# Changing a nanobody against a retinoic acid-binding protein

A lone histidine sat among the leucines and isoleucines of a helix, with strands and loops completing the site. It belonged to the target, a cellular retinoic acid-binding protein 2-like sequence from Enteropneusta, and the binder was a nanobody. All structures and binding effects here were computational calls, not measurements.

Target sequence: MKNMTGKWKQCKAENLEVLLKKMGVGKLHREIISKVIPSLEIYQDGDHFIIRTVTKFRDVELNFTVGECFIDTTLSGENRKAVARWEHGGQRLVVTEFDDKDGKQQTQRELASENELLVTLLYRGVTAKRYFTRVKQH

Starting nanobody: EVQLQASGGGLVQPGGSLRLSCAASGIIEFILFMSWYRQAPGKQREVVATIISDDSTHYQDSVEGRFTISRDMAKNTVYLQMNSLKPEDTAVYFCNALAVGQLFVNYWGQGTQVTVSS

Computed backbone of the complex, before any changes:
Amino acid sequence: MKNMTGKWKQCKAENLEVLLKKMGVGKLHREIISKVIPSLEIYQDGDHFIIRTVTKFRDVELNFTVGECFIDTTLSGENRKAVARWEHGGQRLVVTEFDDKDGKQQTQRELASENELLVTLLYRGVTAKRYFTRVKQH
Amino acid sequence: EVQLQASGGGLVQPGGSLRLSCAASGIIEFILFMSWYRQAPGKQREVVATIISDDSTHYQDSVEGRFTISRDMAKNTVYLQMNSLKPEDTAVYFCNALAVGQLFVNYWGQGTQVTVSS
């Protein structure tokens, strides 16, 4: 199975509205966000990752090595430390962010197949899933 | 992290105008939405106006045409110009930023009281 490197387009999402509501995102903002179809651009070299989330509004980038603490570069402040780990024998990449006030936030990424990436978002007992398909280059 | 400082509330007569300001500091380039919310006594907090990172705007129906949200990029400040104020606009107004990280994070400023007295 190829690693996660590639370009990915979201084709489906489940329970995202409930997750956003749990996070305190207002109704208008949830409606705007639900219409956005993000893409991912992932570079993976062993345990090193660069993950770029691309939307019509803006791009957001994570750059980390599994096992090494990092600061989420899309947010600043002492409450946004993060660490990535492998689970399920190296099949699932788990990034956990810590916030003393807001608790743990977790994003899981795994290949469901060569061309299918599942992203699972966990926050305070609520789970949302985002399904991506690999974009072929021409 | 994002910090928000809101100001500009006060007492005004019906038909009058006020301009609210919300200065943002910190990692502001990751903010997706800047918004004004309000909360009237006994009511839930509701969004009044939103400006998105691409400068598009959205308004609650009851204020459209009377309120204008705008942004000064050089000062990292968002404004709410409130014209033709009515008693029903009386509320505590809050500045909000929604930032994008792995998940979405809300930041709130302190409220500023707007009172429209007939």

Each mutant was built on, and compared with, the parent sequence, meaning the best design up to that point. Changes always refer to the nanobody, numbered sequentially rather than by an antibody scheme.

## His58Tyr

His58 in CDR2 had no assignable contacts, because the starting nanobody could not be placed reliably. For predicted binding, His58Tyr was beneficial and was kept. Tyr58 rested against target Leu28 and Ile32, a greasy helix surface that probably suited the larger ring.

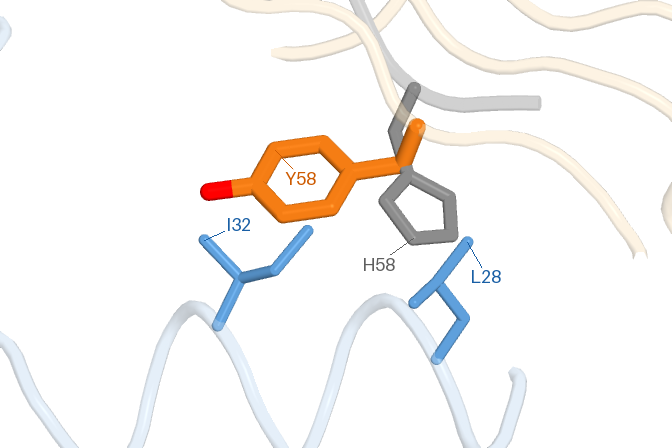
His58Tyr beside target Leu28 and Ile32, with the old side chain gray, the new one orange and target residues blue. Only one of the repeated predictions is pictured each time, with dashes for its possible hydrogen bonds; a bond that most other predictions lack is treated as absent in the text.

## Phe30Tyr/Gln102Glu/Leu103Phe

Phe30 in CDR1 touched target Thr73 and Thr74. In CDR3, Gln102 touched target Leu62, and Leu103 met target Met23 and Gln105. Against the parent sequence, the predicted outcome was a large gain, and all three changes were carried forward.

Tyr30 made a backbone hydrogen bond to target Arg58. Glu102 hydrogen-bonded to target Thr107 and formed a salt bridge with Arg109, while Phe103 covered the target's strands at Val95, Thr96, Glu97, Gln105 and Gln106. Charge pairing and broader packing plausibly helped, though no change was isolated.

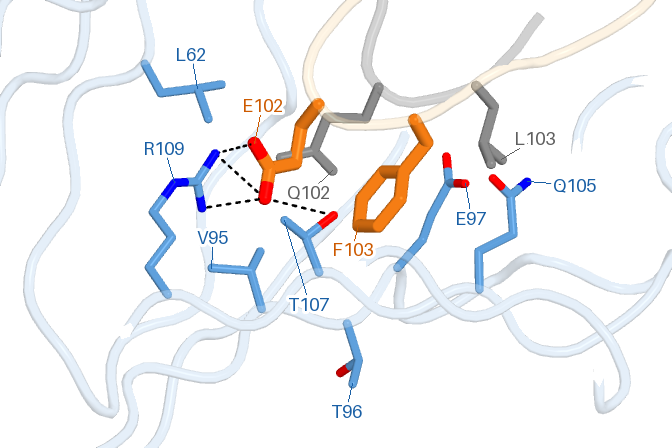
Leu103Phe and Gln102Glu with target Val95, Glu97, Gln105, Thr107 and Arg109.

## Tyr30His/Val100Trp/Phe103Met

Tyr30 and CDR3's Val100 made backbone hydrogen bonds to target Arg58, and Phe103 lay across the strands. This mutant was predicted to bind worse. Trp100 reached target Ile33 and Val36, but Met103 retained only target Gln105 and Gln106, and Glu102 lost its bond to target Thr107. A looser CDR3 may have outweighed the new packing.

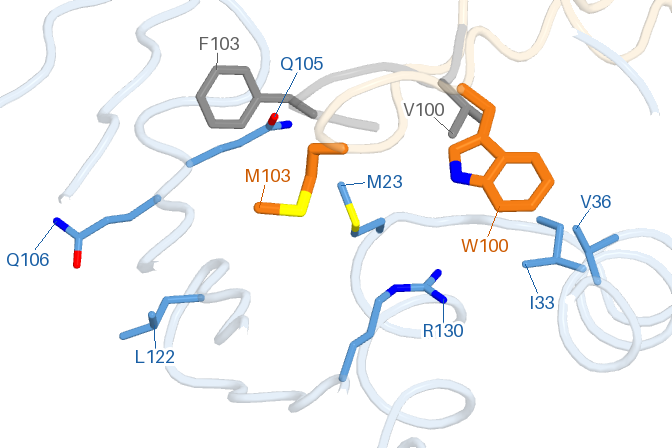
Phe103Met and Val100Trp with target Ile33, Val36, Gln105 and Gln106.

## Tyr30Gly/Glu102Asp/Phe103Asn

These changes replaced Tyr30, bonded to target Arg58, along with the salt-bridging Glu102 and strand-covering Phe103. The computed verdict was a large loss in affinity. No reliable binding arrangement emerged, perhaps because two rings vanished while the acid's reach shortened.

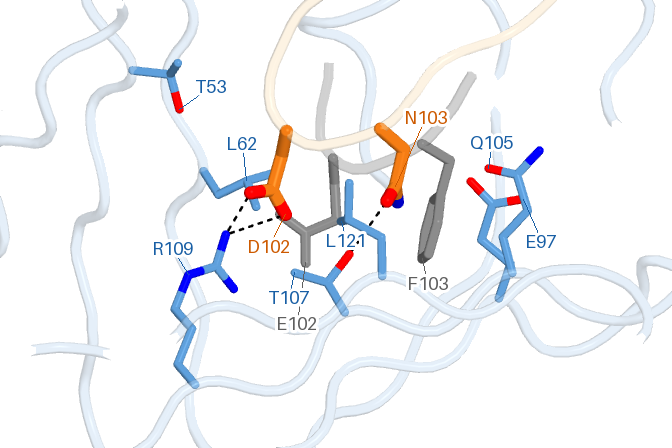
Glu102Asp and Phe103Asn with target Leu62, Glu97, Gln105, Thr107 and Arg109.

## Phe33Tyr

Phe33 in CDR1 leaned on target His29, Ile32 and Ile33. The predicted outcome of adding a hydroxyl was a large loss of affinity. Tyr33 hydrogen-bonded to target His29 but left both isoleucines, the nanobody shifted, and Tyr30 and Val100 lost their bonds to target Arg58. With these neighbours, the hydroxyl apparently fitted only at a cost elsewhere.

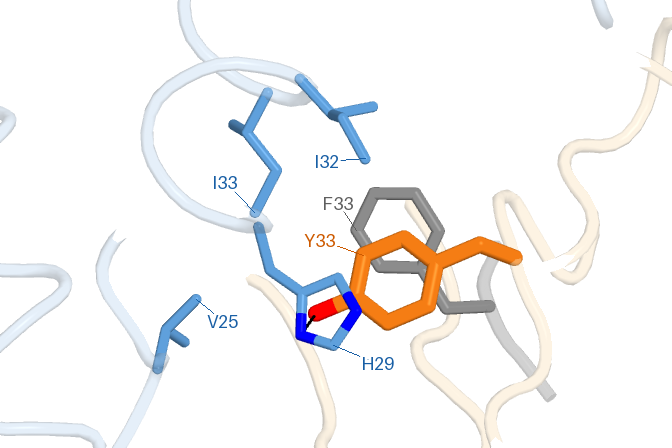
Phe33Tyr with target Val25, His29, Ile32 and Ile33.

## Ile52Val

Ile52 in CDR2 bridged target Ile32 and Phe57. With Ile52Val, the modelled complex was weaker. Val52 kept only target Phe57, and CDR3 lost contact with target Val95. The shorter side chain may have left a gap that this parent sequence could not offset.

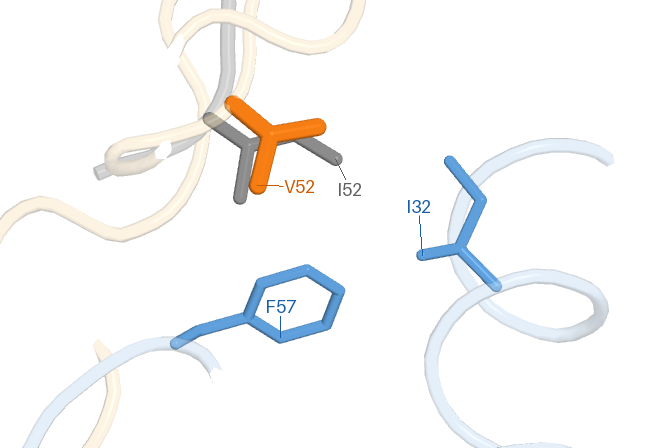
Ile52Val with target Ile32 and Phe57.

## Glu102Ser/Phe103Ser

Glu102 paired with target Arg109, beside Phe103 on the strands. As far as predicted binding went, the double change was detrimental. Ser102 hydrogen-bonded to target Asp72, Thr74 and Glu97, and Ser103 to target Gln105. These bonds seemingly could not replace the salt bridge and aromatic packing together.

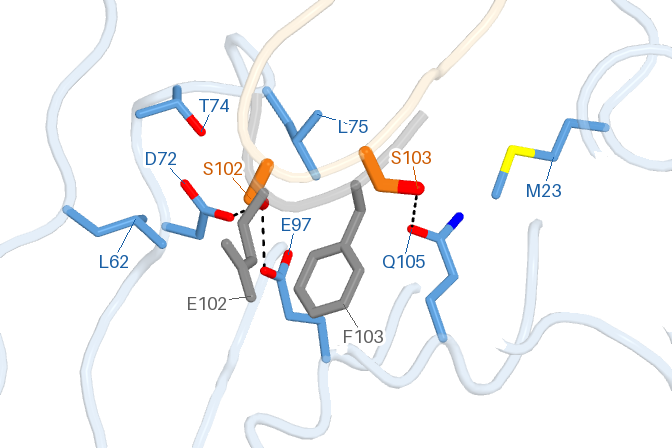
Glu102Ser and Phe103Ser with target Asp72, Thr74, Glu97 and Gln105.

## Glu29Asn/Phe33Tyr/Leu98Phe

Glu29 in CDR1 grazed target Arg58, Phe33 lay on the histidine-bearing helix, and Leu98 in CDR3 touched target Val25. Relative to the parent sequence, the computed result was a gain, and all three changes were kept.

Asn29 made a backbone hydrogen bond to target Arg58. Tyr33 packed against target His29 and Ile33, and Phe98 spanned target Val25 and Ile33. Since Phe33Tyr alone had fared badly, one or both companions probably changed how its ring was accommodated.

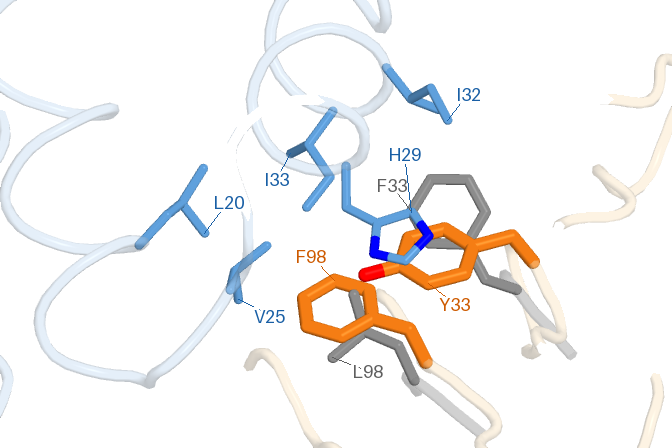
Phe33Tyr and Leu98Phe with target Val25, His29 and Ile33.

## Tyr30Ser/Ile52Gly/Ser53Val

Tyr30 now lay against target Val60, Thr73 and Thr74, bonding to the Thr73 backbone. Ile52 touched target Ile32 and Phe57, and neighbouring Ser53 brushed that phenylalanine. The mutant was predicted to bind far worse. It could not be placed with confidence, possibly because two separate patches lost their packing at once.

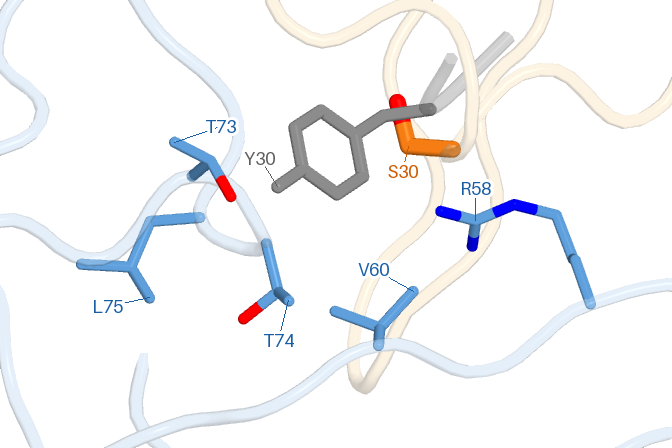
Tyr30Ser with target Arg58, Val60, Thr73 and Thr74.

## Ser35Asn

Ser35 in CDR1 hydrogen-bonded to target His29. The computed reading for Ser35Asn was a large drop in affinity. No dependable complex emerged, suggesting that the space beside the histidine suited a small hydroxyl but not a bulkier amide.

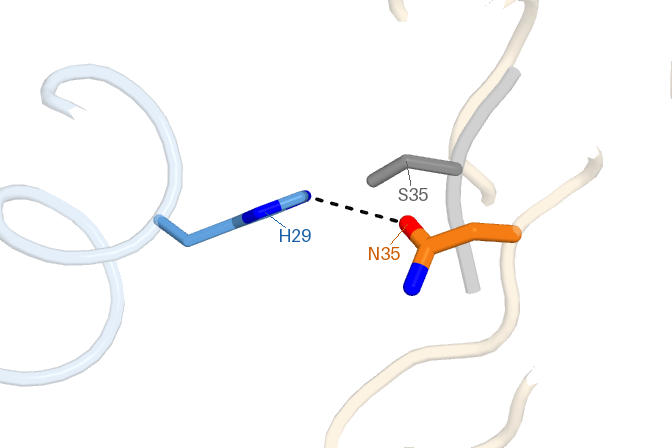
Ser35Asn with target His29.

## Tyr30Phe/Ile31Trp/Gly101Arg

Tyr30 bonded to the target Thr73 backbone, while Ile31 in CDR1 and Gly101 in CDR3 only skimmed target Arg58 and Val60, respectively. The prediction was a loss of affinity. Arg101 formed a salt bridge with target Asp72, but Trp31 added little and Phe30 touched only target Arg58. Losing the threonine loop may have cost more than the charge pair returned.

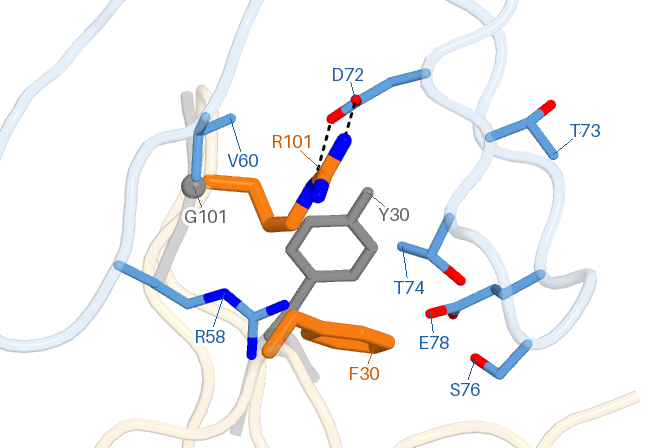
Tyr30Phe and Gly101Arg with target Arg58, Val60, Asp72 and Thr73.

## Ile52Leu/Gly101Trp

Ile52 sat against target Ile32 and Phe57, and Gly101 lay just within reach of target Val60. With both changed, the modelled complex was far weaker and had no trustworthy arrangement. A rigid indole may have crowded CDR3, though leucine's different branching could also have mattered.

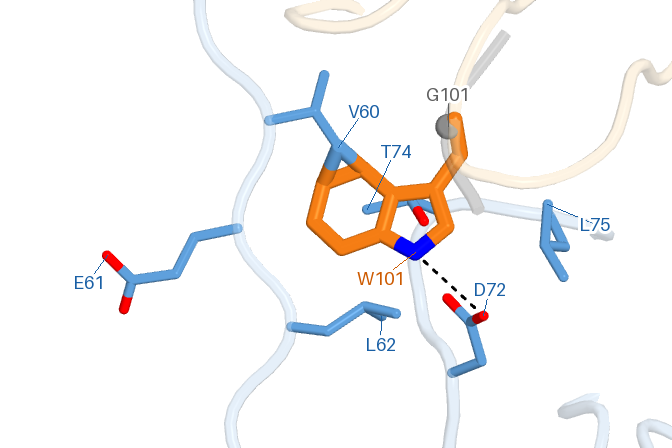
Gly101Trp with target Val60, Leu62, Asp72 and Thr74.

## Thr50Val/Ser53Arg/Tyr107Ile

Thr50 in CDR2 hydrogen-bonded to target His29. Ser53 and CDR3's Tyr107 made glancing contact with target Phe57 and Arg80, respectively. For predicted binding, this combination was detrimental. Val50 met target Ile32 instead, Arg53 gained little, Ile107 had no lasting contact, and the nanobody shifted. Removing a hydroxyl partner of the histidine was a plausible cause.

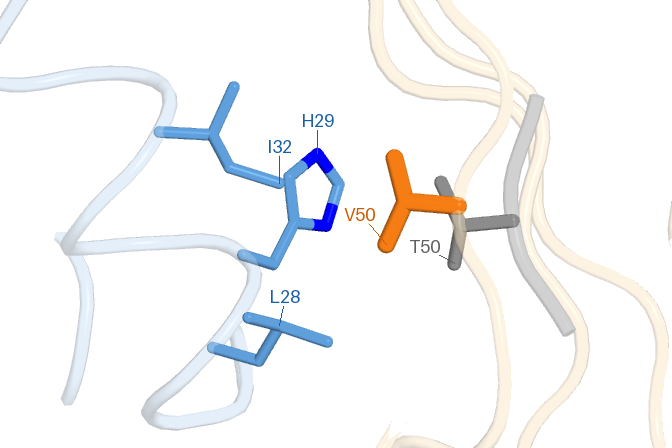
Thr50Val with target Leu28, His29 and Ile32.

## Ile52Val/Tyr58Gly/Val105Ala

Ile52 and Tyr58 shared target Ile32 and also touched target Phe57 and Leu28, respectively, while Val105 in CDR3 met target Arg80. The computed outcome was a wash, so the parent sequence stayed. Gly58 lost contact, Val52 held target Ile32, and Ala105 met target Leu75. Leu32 gained packing on target Ile32 and Tyr33 bonded to target His29, perhaps compensating for the missing ring.

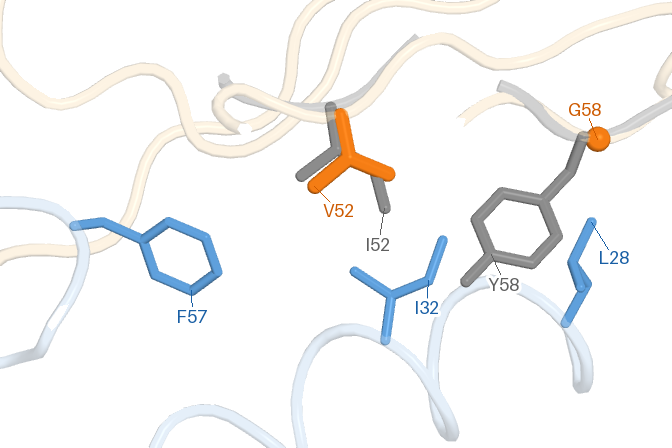
Ile52Val and Tyr58Gly with target Leu28, Ile32 and Phe57.

## Ser53Val/Val105Lys

Ser53 lightly touched target Phe57, and Val105 rested on target Arg80. This mutant was predicted to bind better and became the parent sequence. Val53 packed against target Phe57, while Lys105 formed salt bridges with target Glu97 and Asp100. Either match, nonpolar to aromatic or base to acid, could have supplied the gain.

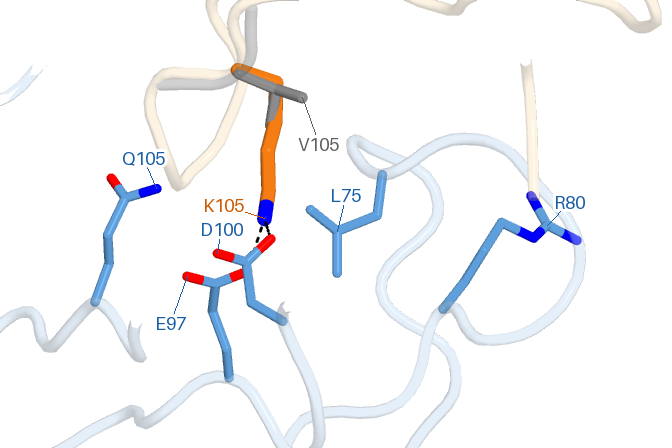
Val105Lys with target Leu75, Arg80, Glu97 and Asp100.

## Leu32His/Tyr33Thr/Phe98Leu

Leu32 in CDR1 nestled among target Ile33, Val36 and Phe57. Tyr33 touched target His29 and Ile33, and Phe98 touched target Val25 and Ile33. The computed call was a large loss in affinity. His32 made no lasting contact, Thr33 kept only target His29, and Leu98 left target Val25. Smaller or more polar side chains probably covered this hydrophobic surface poorly.

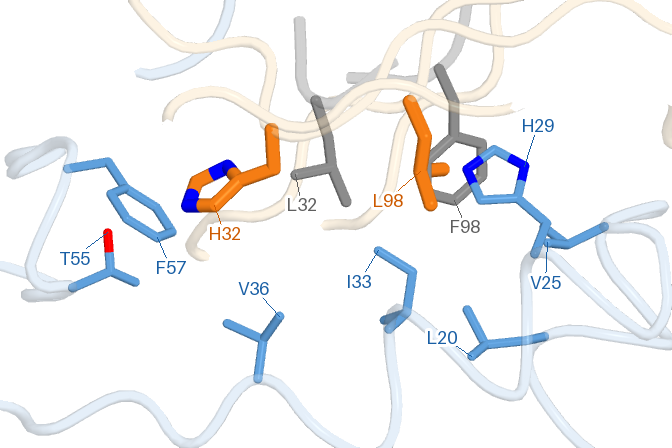
Phe98Leu and Leu32His with target Val25, His29, Ile33, Val36 and Phe57.

## Met34Arg/Ile52Val/Asn106Gln

Met34 in CDR1 had no stable target contact, Ile52 now touched only target Ile32, and Asn106 in CDR3 hovered near target Met23, Gly24 and Val25. The predicted outcome was a gain of affinity, and all three changes were kept.

Gln106 hydrogen-bonded to the target Met23 backbone, plausibly through its longer reach. Val52 retained target Ile32, and with Val53 covering target Phe57, shortening may now have cost little. Arg34 still made no steady contact, so the contacts did not explain any role it had.

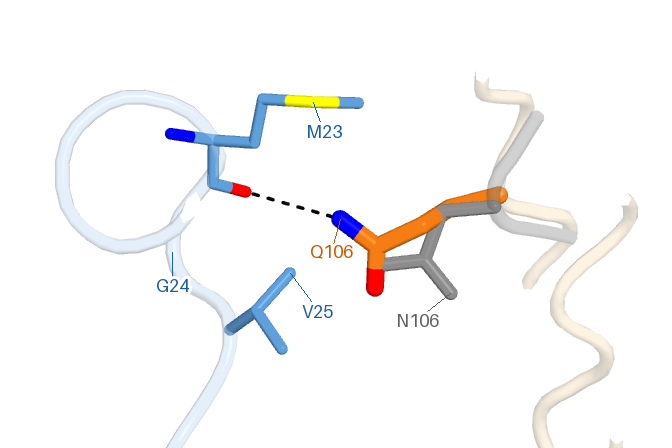
Asn106Gln with target Met23, Gly24 and Val25.

## What the predictions favored

That mutant was the best overall, with a confidently modelled interface and far better predicted binding than the start.

Final nanobody: EVQLQASGGGLVQPGGSLRLSCAASGIINYILYRSWYRQAPGKQREVVATIVVDDSTYYQDSVEGRFTISRDMAKNTVYLQMNSLKPEDTAVYFCNAFAVGEFFKQYWGQGTQVTVSS

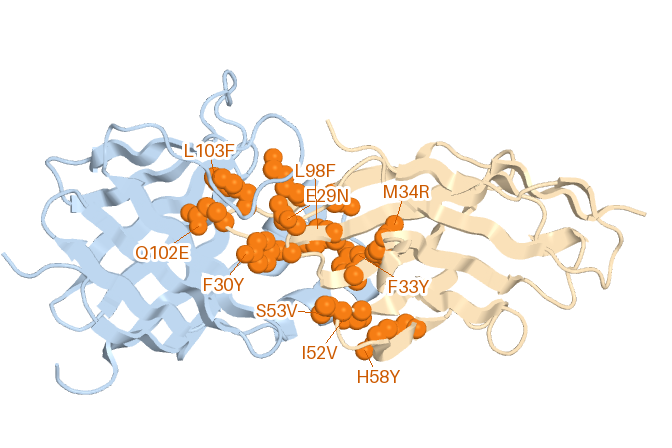
The final complex, with the target pale blue, the nanobody pale orange and side chains differing from the start as orange spheres.

Around target His29, the predictions favored hydrogen-bonding hydroxyls: small ones from nanobody Ser35 and Thr50, and aromatic ones from Tyr33 and framework Tyr37. The surrounding hydrophobic surface, including target Val25, Ile32, Ile33 and Phe57, suited nonpolar side chains at nanobody positions 32, 52, 53 and 98. Tyr58 helped early but appeared replaceable in one combination.

On the target's strands and loops, the predictions favored nanobody Tyr30 near the threonines, a flat ring at 103, and matched charges: Glu102 for target Arg109 and Lys105 for target Glu97. Nanobody Phe104, never varied, packed among target Leu16, Leu19, Leu20 and Met23, and Gln106 reached the target backbone nearby.

The predictions disfavored enlarging nanobody Ser35 to asparagine, and combinations that put bulk at 101, shrank 102 and 103, or stripped packing from 30 or 32. New hydrogen bonds or salt bridges were poor trades when existing packing went with them. Phe33Tyr and Ile52Val lost alone yet belonged to the best design, so both needed judging alongside their neighbours.